Side-chain substitutions in a minibinder against a Terrisporobacter protein

The starting design is a 63-residue helical minibinder that lays its second helix across strands and neighbouring loops of the target. That target is a formylmethanofuran dehydrogenase subunit E domain-containing protein from Terrisporobacter, possibly just one domain of it.

Target sequence: MKSLFWEEAVRFHGHECPGLAIGVKACEAIISKMNIKPKKDEIICITENDTCPLDGIKYVFGCDYDKKNLFYKESEELAFNIFNVNNNDSLRIIYKGKNNADSKDEYIKYILNEDIDKLFDFSEVKYSL

Starting binder: NLEEEERKYRRILKILRKKKKSLKKQLKKKPGSKKLQDEYFQTKVNISIASIKLRMVLEKMAN

Binder residues Phe41, Val45, Ile49 and Ile52 form a nonpolar stripe over the target's Ile44, Ile46, Phe71, Val85 and Leu129, flanked by salt bridges and hydrogen bonds. All structures and changes in binding described here are computed, not measured. Each trial alters the best binder so far, called the reference, and is compared with it.

1. The first trial puts leucine in place of Ile52, which rests against the target's Glu42, Ile44 and Val85. Predicted affinity is lower, and the starting design remains the reference. Leucine meets the same residues, and the binder's Met56 now reaches Val85, so the contacts do not explain the decline.

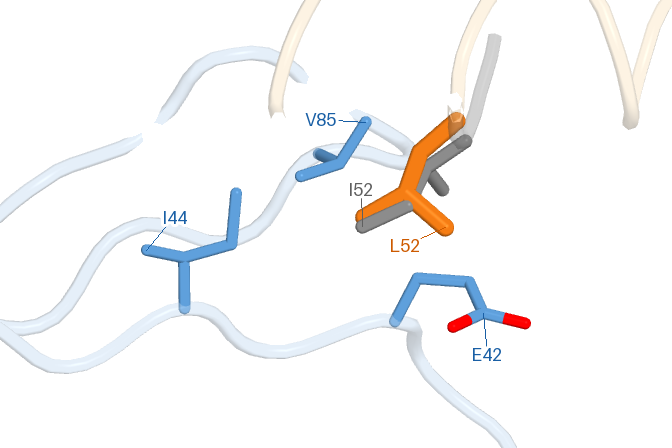
Leucine in place of Ile52 beside target Glu42, Ile44 and Val85, with the old side chain gray, the new one orange and target residues blue. Here and below, any dashes link polar atoms that lie close in one sampled model; the text follows the consensus of the predictions, so the two can differ.

2. Asparagine replaces Asp38, leucine replaces both Gln42 and Asn46, and glutamate replaces Lys53. On the target, Asp38 pairs with Lys73, Gln42 hydrogen-bonds to the Ser128 backbone, Asn46 grazes Leu129, and Lys53 bonds to Asn88 and the Val85 backbone. The variant is predicted to bind far more weakly and has no reliable pose. Losing several polar links at once may be responsible.

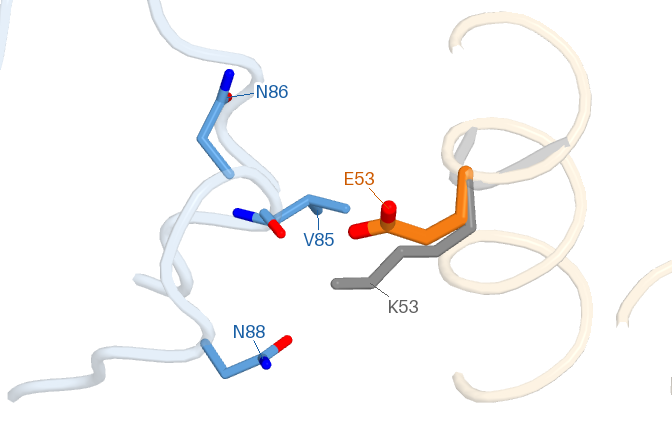
Glutamate in place of Lys53, overlaid on the reference pose near target Val85, Asn86 and Asn88.

3. This trial has isoleucine in place of Val45, asparagine in place of Ser48, and tyrosine in place of both Ile52 and Lys53. Val45 touches the target's Ile46, Phe71 and Leu129, Ser48 bonds to its Lys68 backbone, and the other two meet its Val85. Predicted binding is greatly reduced, and the placement becomes uncertain. Every new side chain is bulkier, which could crowd the interface.

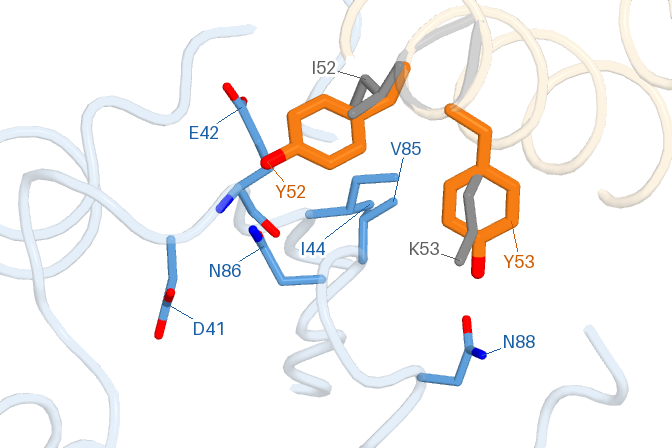
Tyrosines in place of Ile52 and Lys53, overlaid on the reference pose near target Glu42, Ile44, Val85 and Asn88.

4. Serine takes the place of Asp38, the salt-bridge partner of the target's Lys73. Predicted binding is essentially unchanged, so the reference stays. Serine makes no lasting contact, but the binder's Lys34 also no longer sits near Lys73. Relief of that repulsion may offset the lost attraction.

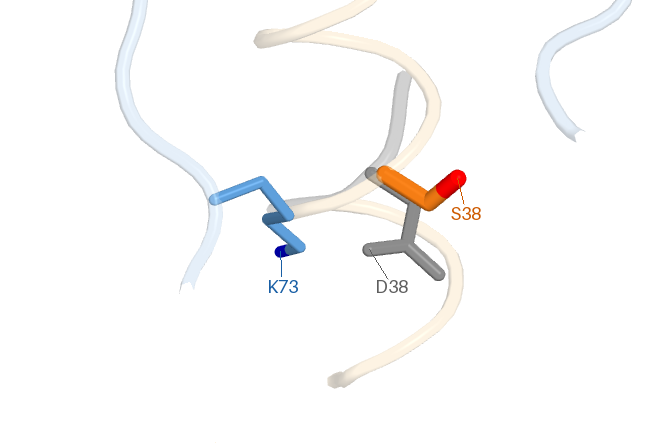
Serine in place of Asp38, with target Lys73.

5. Glutamine replaces Asp38, phenylalanine Lys44, leucine Ile52 and glutamate Arg55. Lys44 only brushes the target's Phe71, while Ile52 touches its Glu42 and Arg55 forms a salt bridge with that same residue; Asp38 pairs with its Lys73. Predicted affinity decreases sharply, with no dependable pose. Setting one glutamate against another is a plausible cause, though the substitutions cannot be separated.

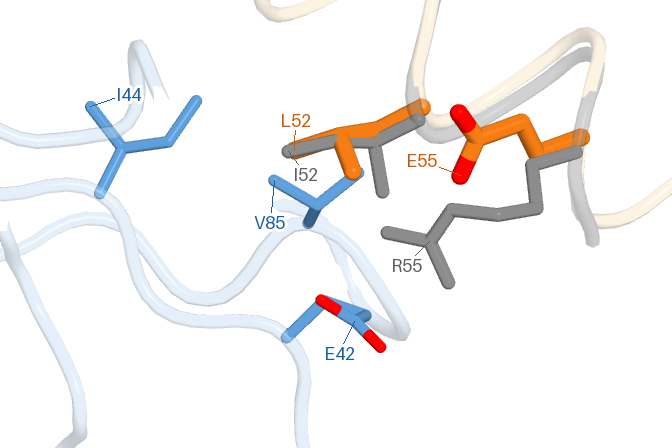
Leucine in place of Ile52 and glutamate in place of Arg55, near target Glu42, Ile44 and Val85.

6. Tyrosine alone replaces Lys53, which lies against the target's Val85 and bonds to its backbone and to Asn88. Predicted affinity is much lower. Tyrosine still touches Val85 and bonds to Asn88, but the backbone hydrogen bond is gone. Lysine's flexible, charged tip probably serves that backbone better than a rigid ring, which may also bear on trial 3.

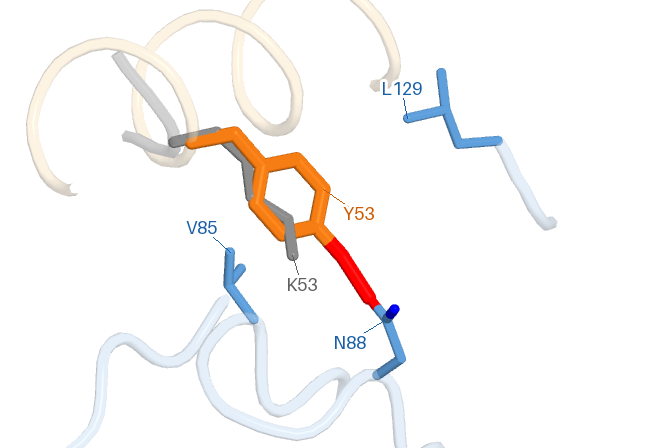
Tyrosine in place of Lys53, with target Val85, Asn88 and Leu129.

7. Aspartate stands in place of Ile52, over the target's Glu42, Ile44 and Val85. The variant is predicted to bind much more weakly, and no convincing pose emerges. A carboxylate here would likely shed water to face nonpolar side chains while being repelled by Glu42.

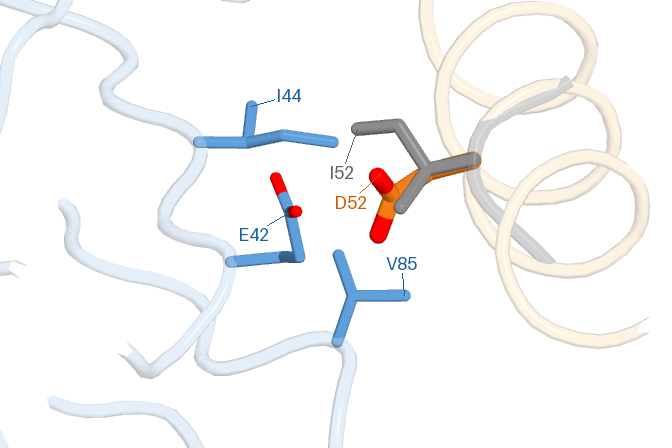
Aspartate in place of Ile52, overlaid on the reference pose near target Glu42, Ile44 and Val85.

8. Glutamine replaces the binder's Lys44, in marginal contact with the target's Phe71. Predicted affinity stays about level, and the substitution is not kept. Glutamine grazes the ring just as lightly, suggesting that the charge here contributes little.

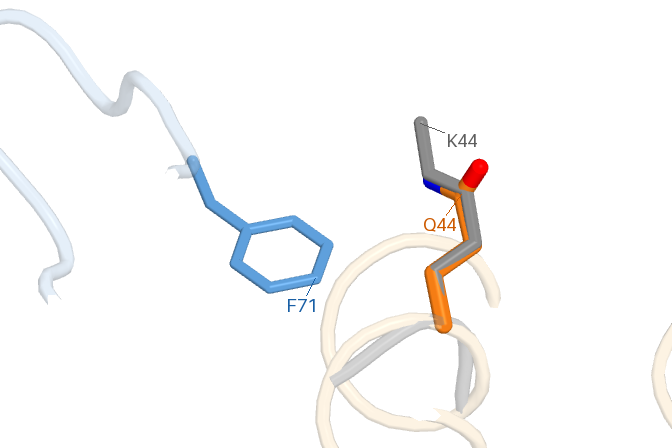
Glutamine in place of Lys44, with target Phe71.

9. Proline replaces both Asn46 and Arg55, methionine replaces Ile49, and serine replaces Ile52. Asn46 and Ile49 lie by the target's Leu129, Ile49 and Ile52 share its Ile44, and Arg55 pairs with its Glu42. Predicted binding is about the same, and the reference holds.

Ser52 retains only Val85 and the Glu42 salt bridge disappears. However, Pro46 settles against Leu129, Met49 extends to Val85, and the binder's Val45 gains the target's Ile44 and Phe83. New packing may balance the losses, even though proline usually strains a helix.

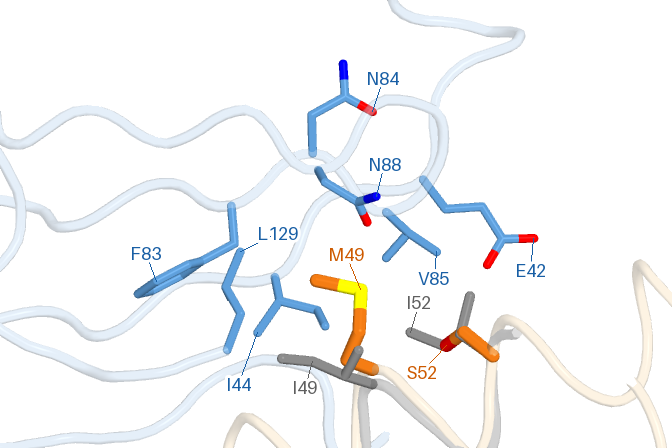
Methionine in place of Ile49 and serine in place of Ile52, near target Ile44, Phe83, Val85 and Leu129.

10. Leucine goes in place of Ile12, a first-helix residue with no persistent target contact. Predicted affinity hardly moves, and isoleucine stays. Leucine is likewise clear of the target, so the exchange probably leaves the interface undisturbed.

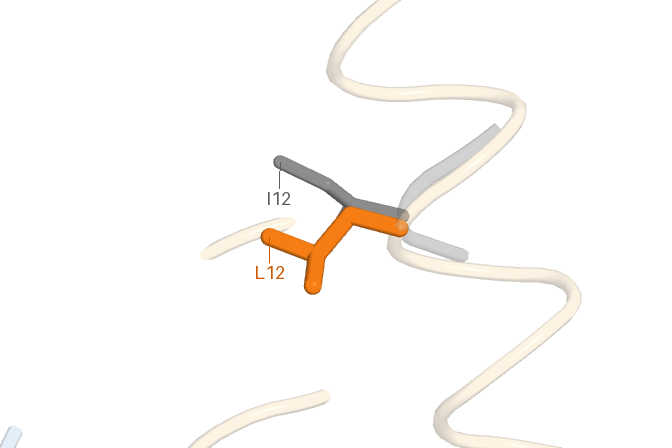
Leucine in place of Ile12, with no target residue near enough to show.

11. Asparagine replaces Asp38, arginine replaces Gln42, and tyrosine replaces both Phe41 and Lys44. Phe41 nestles among the target's Ile46, Phe71, Tyr72, Lys73 and Tyr127; the others meet its Lys73, Ser128 and Phe71, respectively. Predicted binding is severely reduced, and the pose is unresolved. An added hydroxyl may fit poorly at the enclosed position 41, but it is not tested alone.

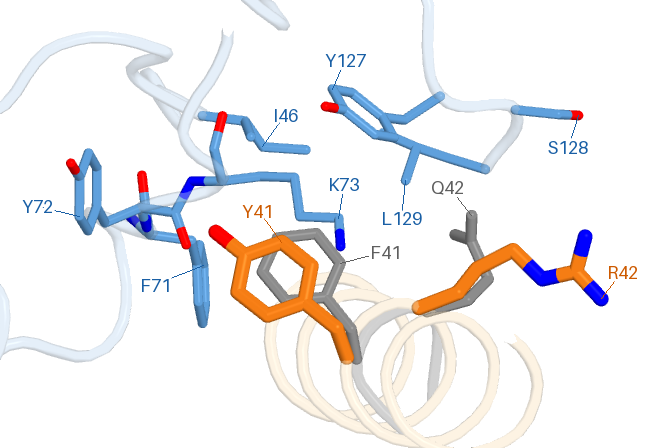
Tyrosine in place of Phe41 and arginine in place of Gln42, near target Ile46, Phe71, Lys73, Tyr127 and Ser128.

12. Arginine takes the place of Asn46, which scarcely reaches the target's Leu129. Predicted affinity increases, and this variant becomes the reference. Arg46 hydrogen-bonds to the target's Ser128 backbone, taking over from the binder's Gln42, which now leans on the target's Tyr127. The binder's Lys34 is also no longer close to the target's Lys73. Arginine's length probably lets it span a gap that asparagine cannot.

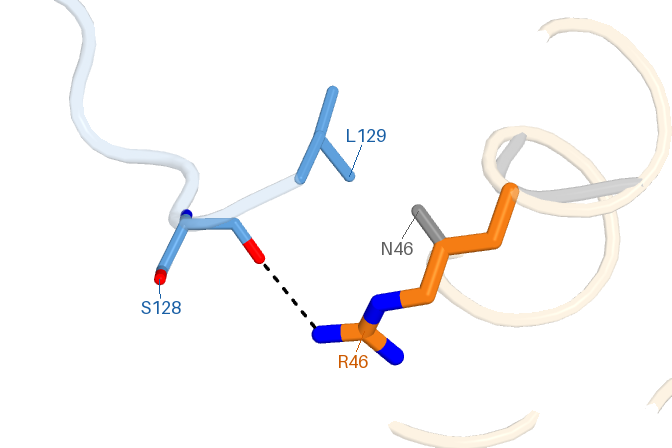
Arginine in place of Asn46, with target Ser128 and Leu129.

13. Arginine replaces Lys29, a first-helix residue that makes no steady contact with the target. Predicted binding is effectively unchanged, so the reference keeps lysine. The substitution preserves the charge and forms no new contact, which likely explains the indifference.

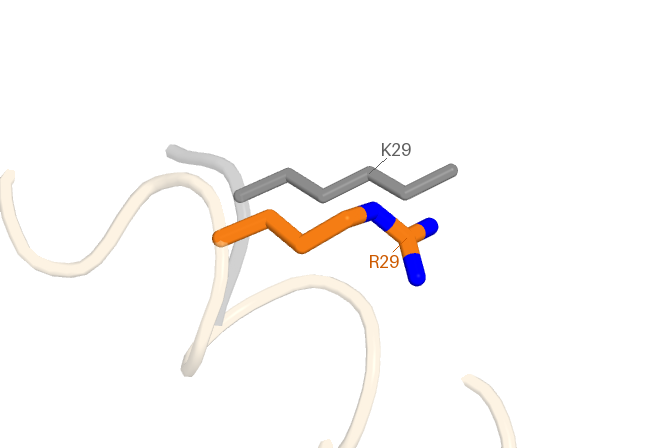
Arginine in place of Lys29, with no target residue within view.

14. Serine replaces Asp38, threonine Val45, alanine Ser48 and glutamate Met56. The old side chains contact, in order, the target's Lys73, its nonpolar patch around Phe71, its Lys68 backbone and its Asn86. Predicted affinity is far lower, with no trustworthy placement. Serine at 38 is neutral alone in the starting design, so suspicion falls on the others: Thr45 brings a hydroxyl to a nonpolar surface, Ala48 cannot make the side-chain hydrogen bond, and Glu56 adds charge near the target's Glu42.

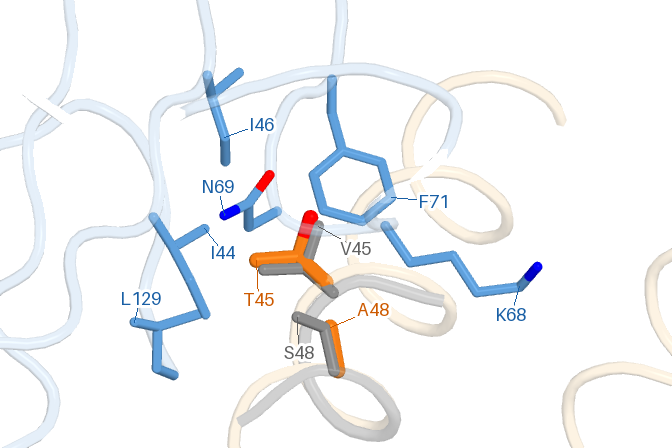
Threonine in place of Val45 and alanine in place of Ser48, near target Ile46, Lys68, Phe71 and Leu129.

15. Alanine replaces Glu39, methionine Gln42, tyrosine Ile49 and leucine Met56. Glu39 has no stable contact, Gln42 touches the target's Tyr127, Ile49 its Ile44 and Leu129, and Met56 its Asn86. The variant is predicted to bind more tightly and becomes the reference, with all four substitutions joining Arg46.

Tyr49 keeps the old contacts, adds Val85 and hydrogen-bonds to the target's Asn88, a pairing that suits a ring with a polar tip. Leu56 adds the target's Glu42, Met42 stays on Tyr127 while the binder's Phe41 leaves it, and Ala39 remains out of contact. Tyr49 is a plausible contributor, but no variant isolates it.

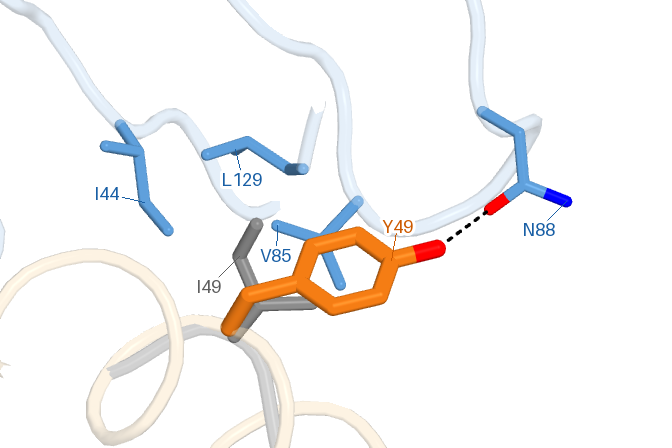
Tyrosine in place of Ile49, with target Ile44, Val85, Asn88 and Leu129.

16. Asparagine replaces Met42, arginine Tyr49, tryptophan Ile52 and histidine Arg55. Met42 rests on the target's Tyr127, Tyr49 and Ile52 cover its Ile44 and Val85, and Arg55 pairs with its Glu42. Predicted affinity decreases greatly, and the reference stands.

Arg49 takes over Glu42, Trp52 moves to the target's Lys68, Asn42 bonds to its Ser128, and His55 makes no lasting contact. The binder's Asp38 loses its salt bridge, Phe41 loses the target's Phe71, and Arg46 loses its backbone bond. The helix appears to shift, and the new polar links apparently cannot compensate.

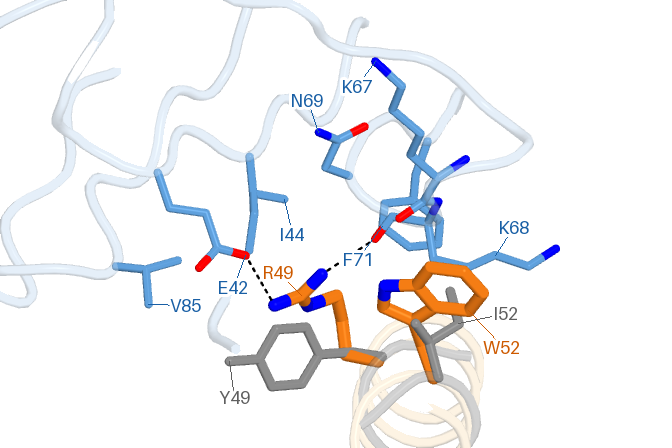
Arginine in place of Tyr49 and tryptophan in place of Ile52 near target Glu42, Ile44, Lys68 and Val85, with the old binder overlaid on the new pose.

The best design overall comes from trial 15 and carries Ala39, Met42, Arg46, Tyr49 and Leu56. Its predicted affinity is much higher than that of the starting design, and its interface is modelled with confidence.

Final binder: NLEEEERKYRRILKILRKKKKSLKKQLKKKPGSKKLQDAYFMTKVRISYASIKLRLVLEKMAN

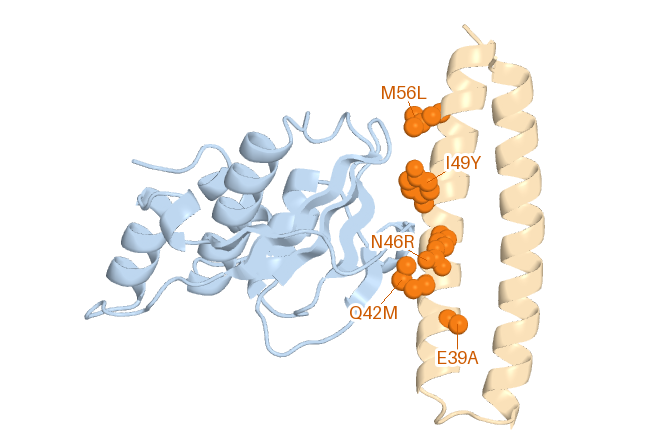
The final complex, with the target pale blue, the binder pale orange and side chains that differ from the start as orange spheres.

Against this target, the predictions favor a nonpolar helix face bordered by long hydrogen-bond donors. Binder Phe41 and Val45 cover the target's Ile46 and Phe71, while Tyr49 and Ile52 cover its Ile44 and Val85. Around them, binder Arg46, Ser48 and Lys53 bond to the target backbone at Ser128, Lys68 and Val85, and Tyr49 and Lys53 also engage its Asn88. Nonpolar Met42 and Leu56 suit the binder's edges, though their separate effects are unknown. The salt bridges from binder Asp38 and Arg55 can be lost in some settings, and conservative changes at 12, 29 and 44 matter little.

The predictions argue most clearly against aspartate at binder position 52 and tyrosine at 53, and less strongly against leucine at 52. On weaker evidence, from combined substitutions, they also discourage hydroxyls at 41 and 45, large rings at 52, and acidic side chains near the target's Glu42.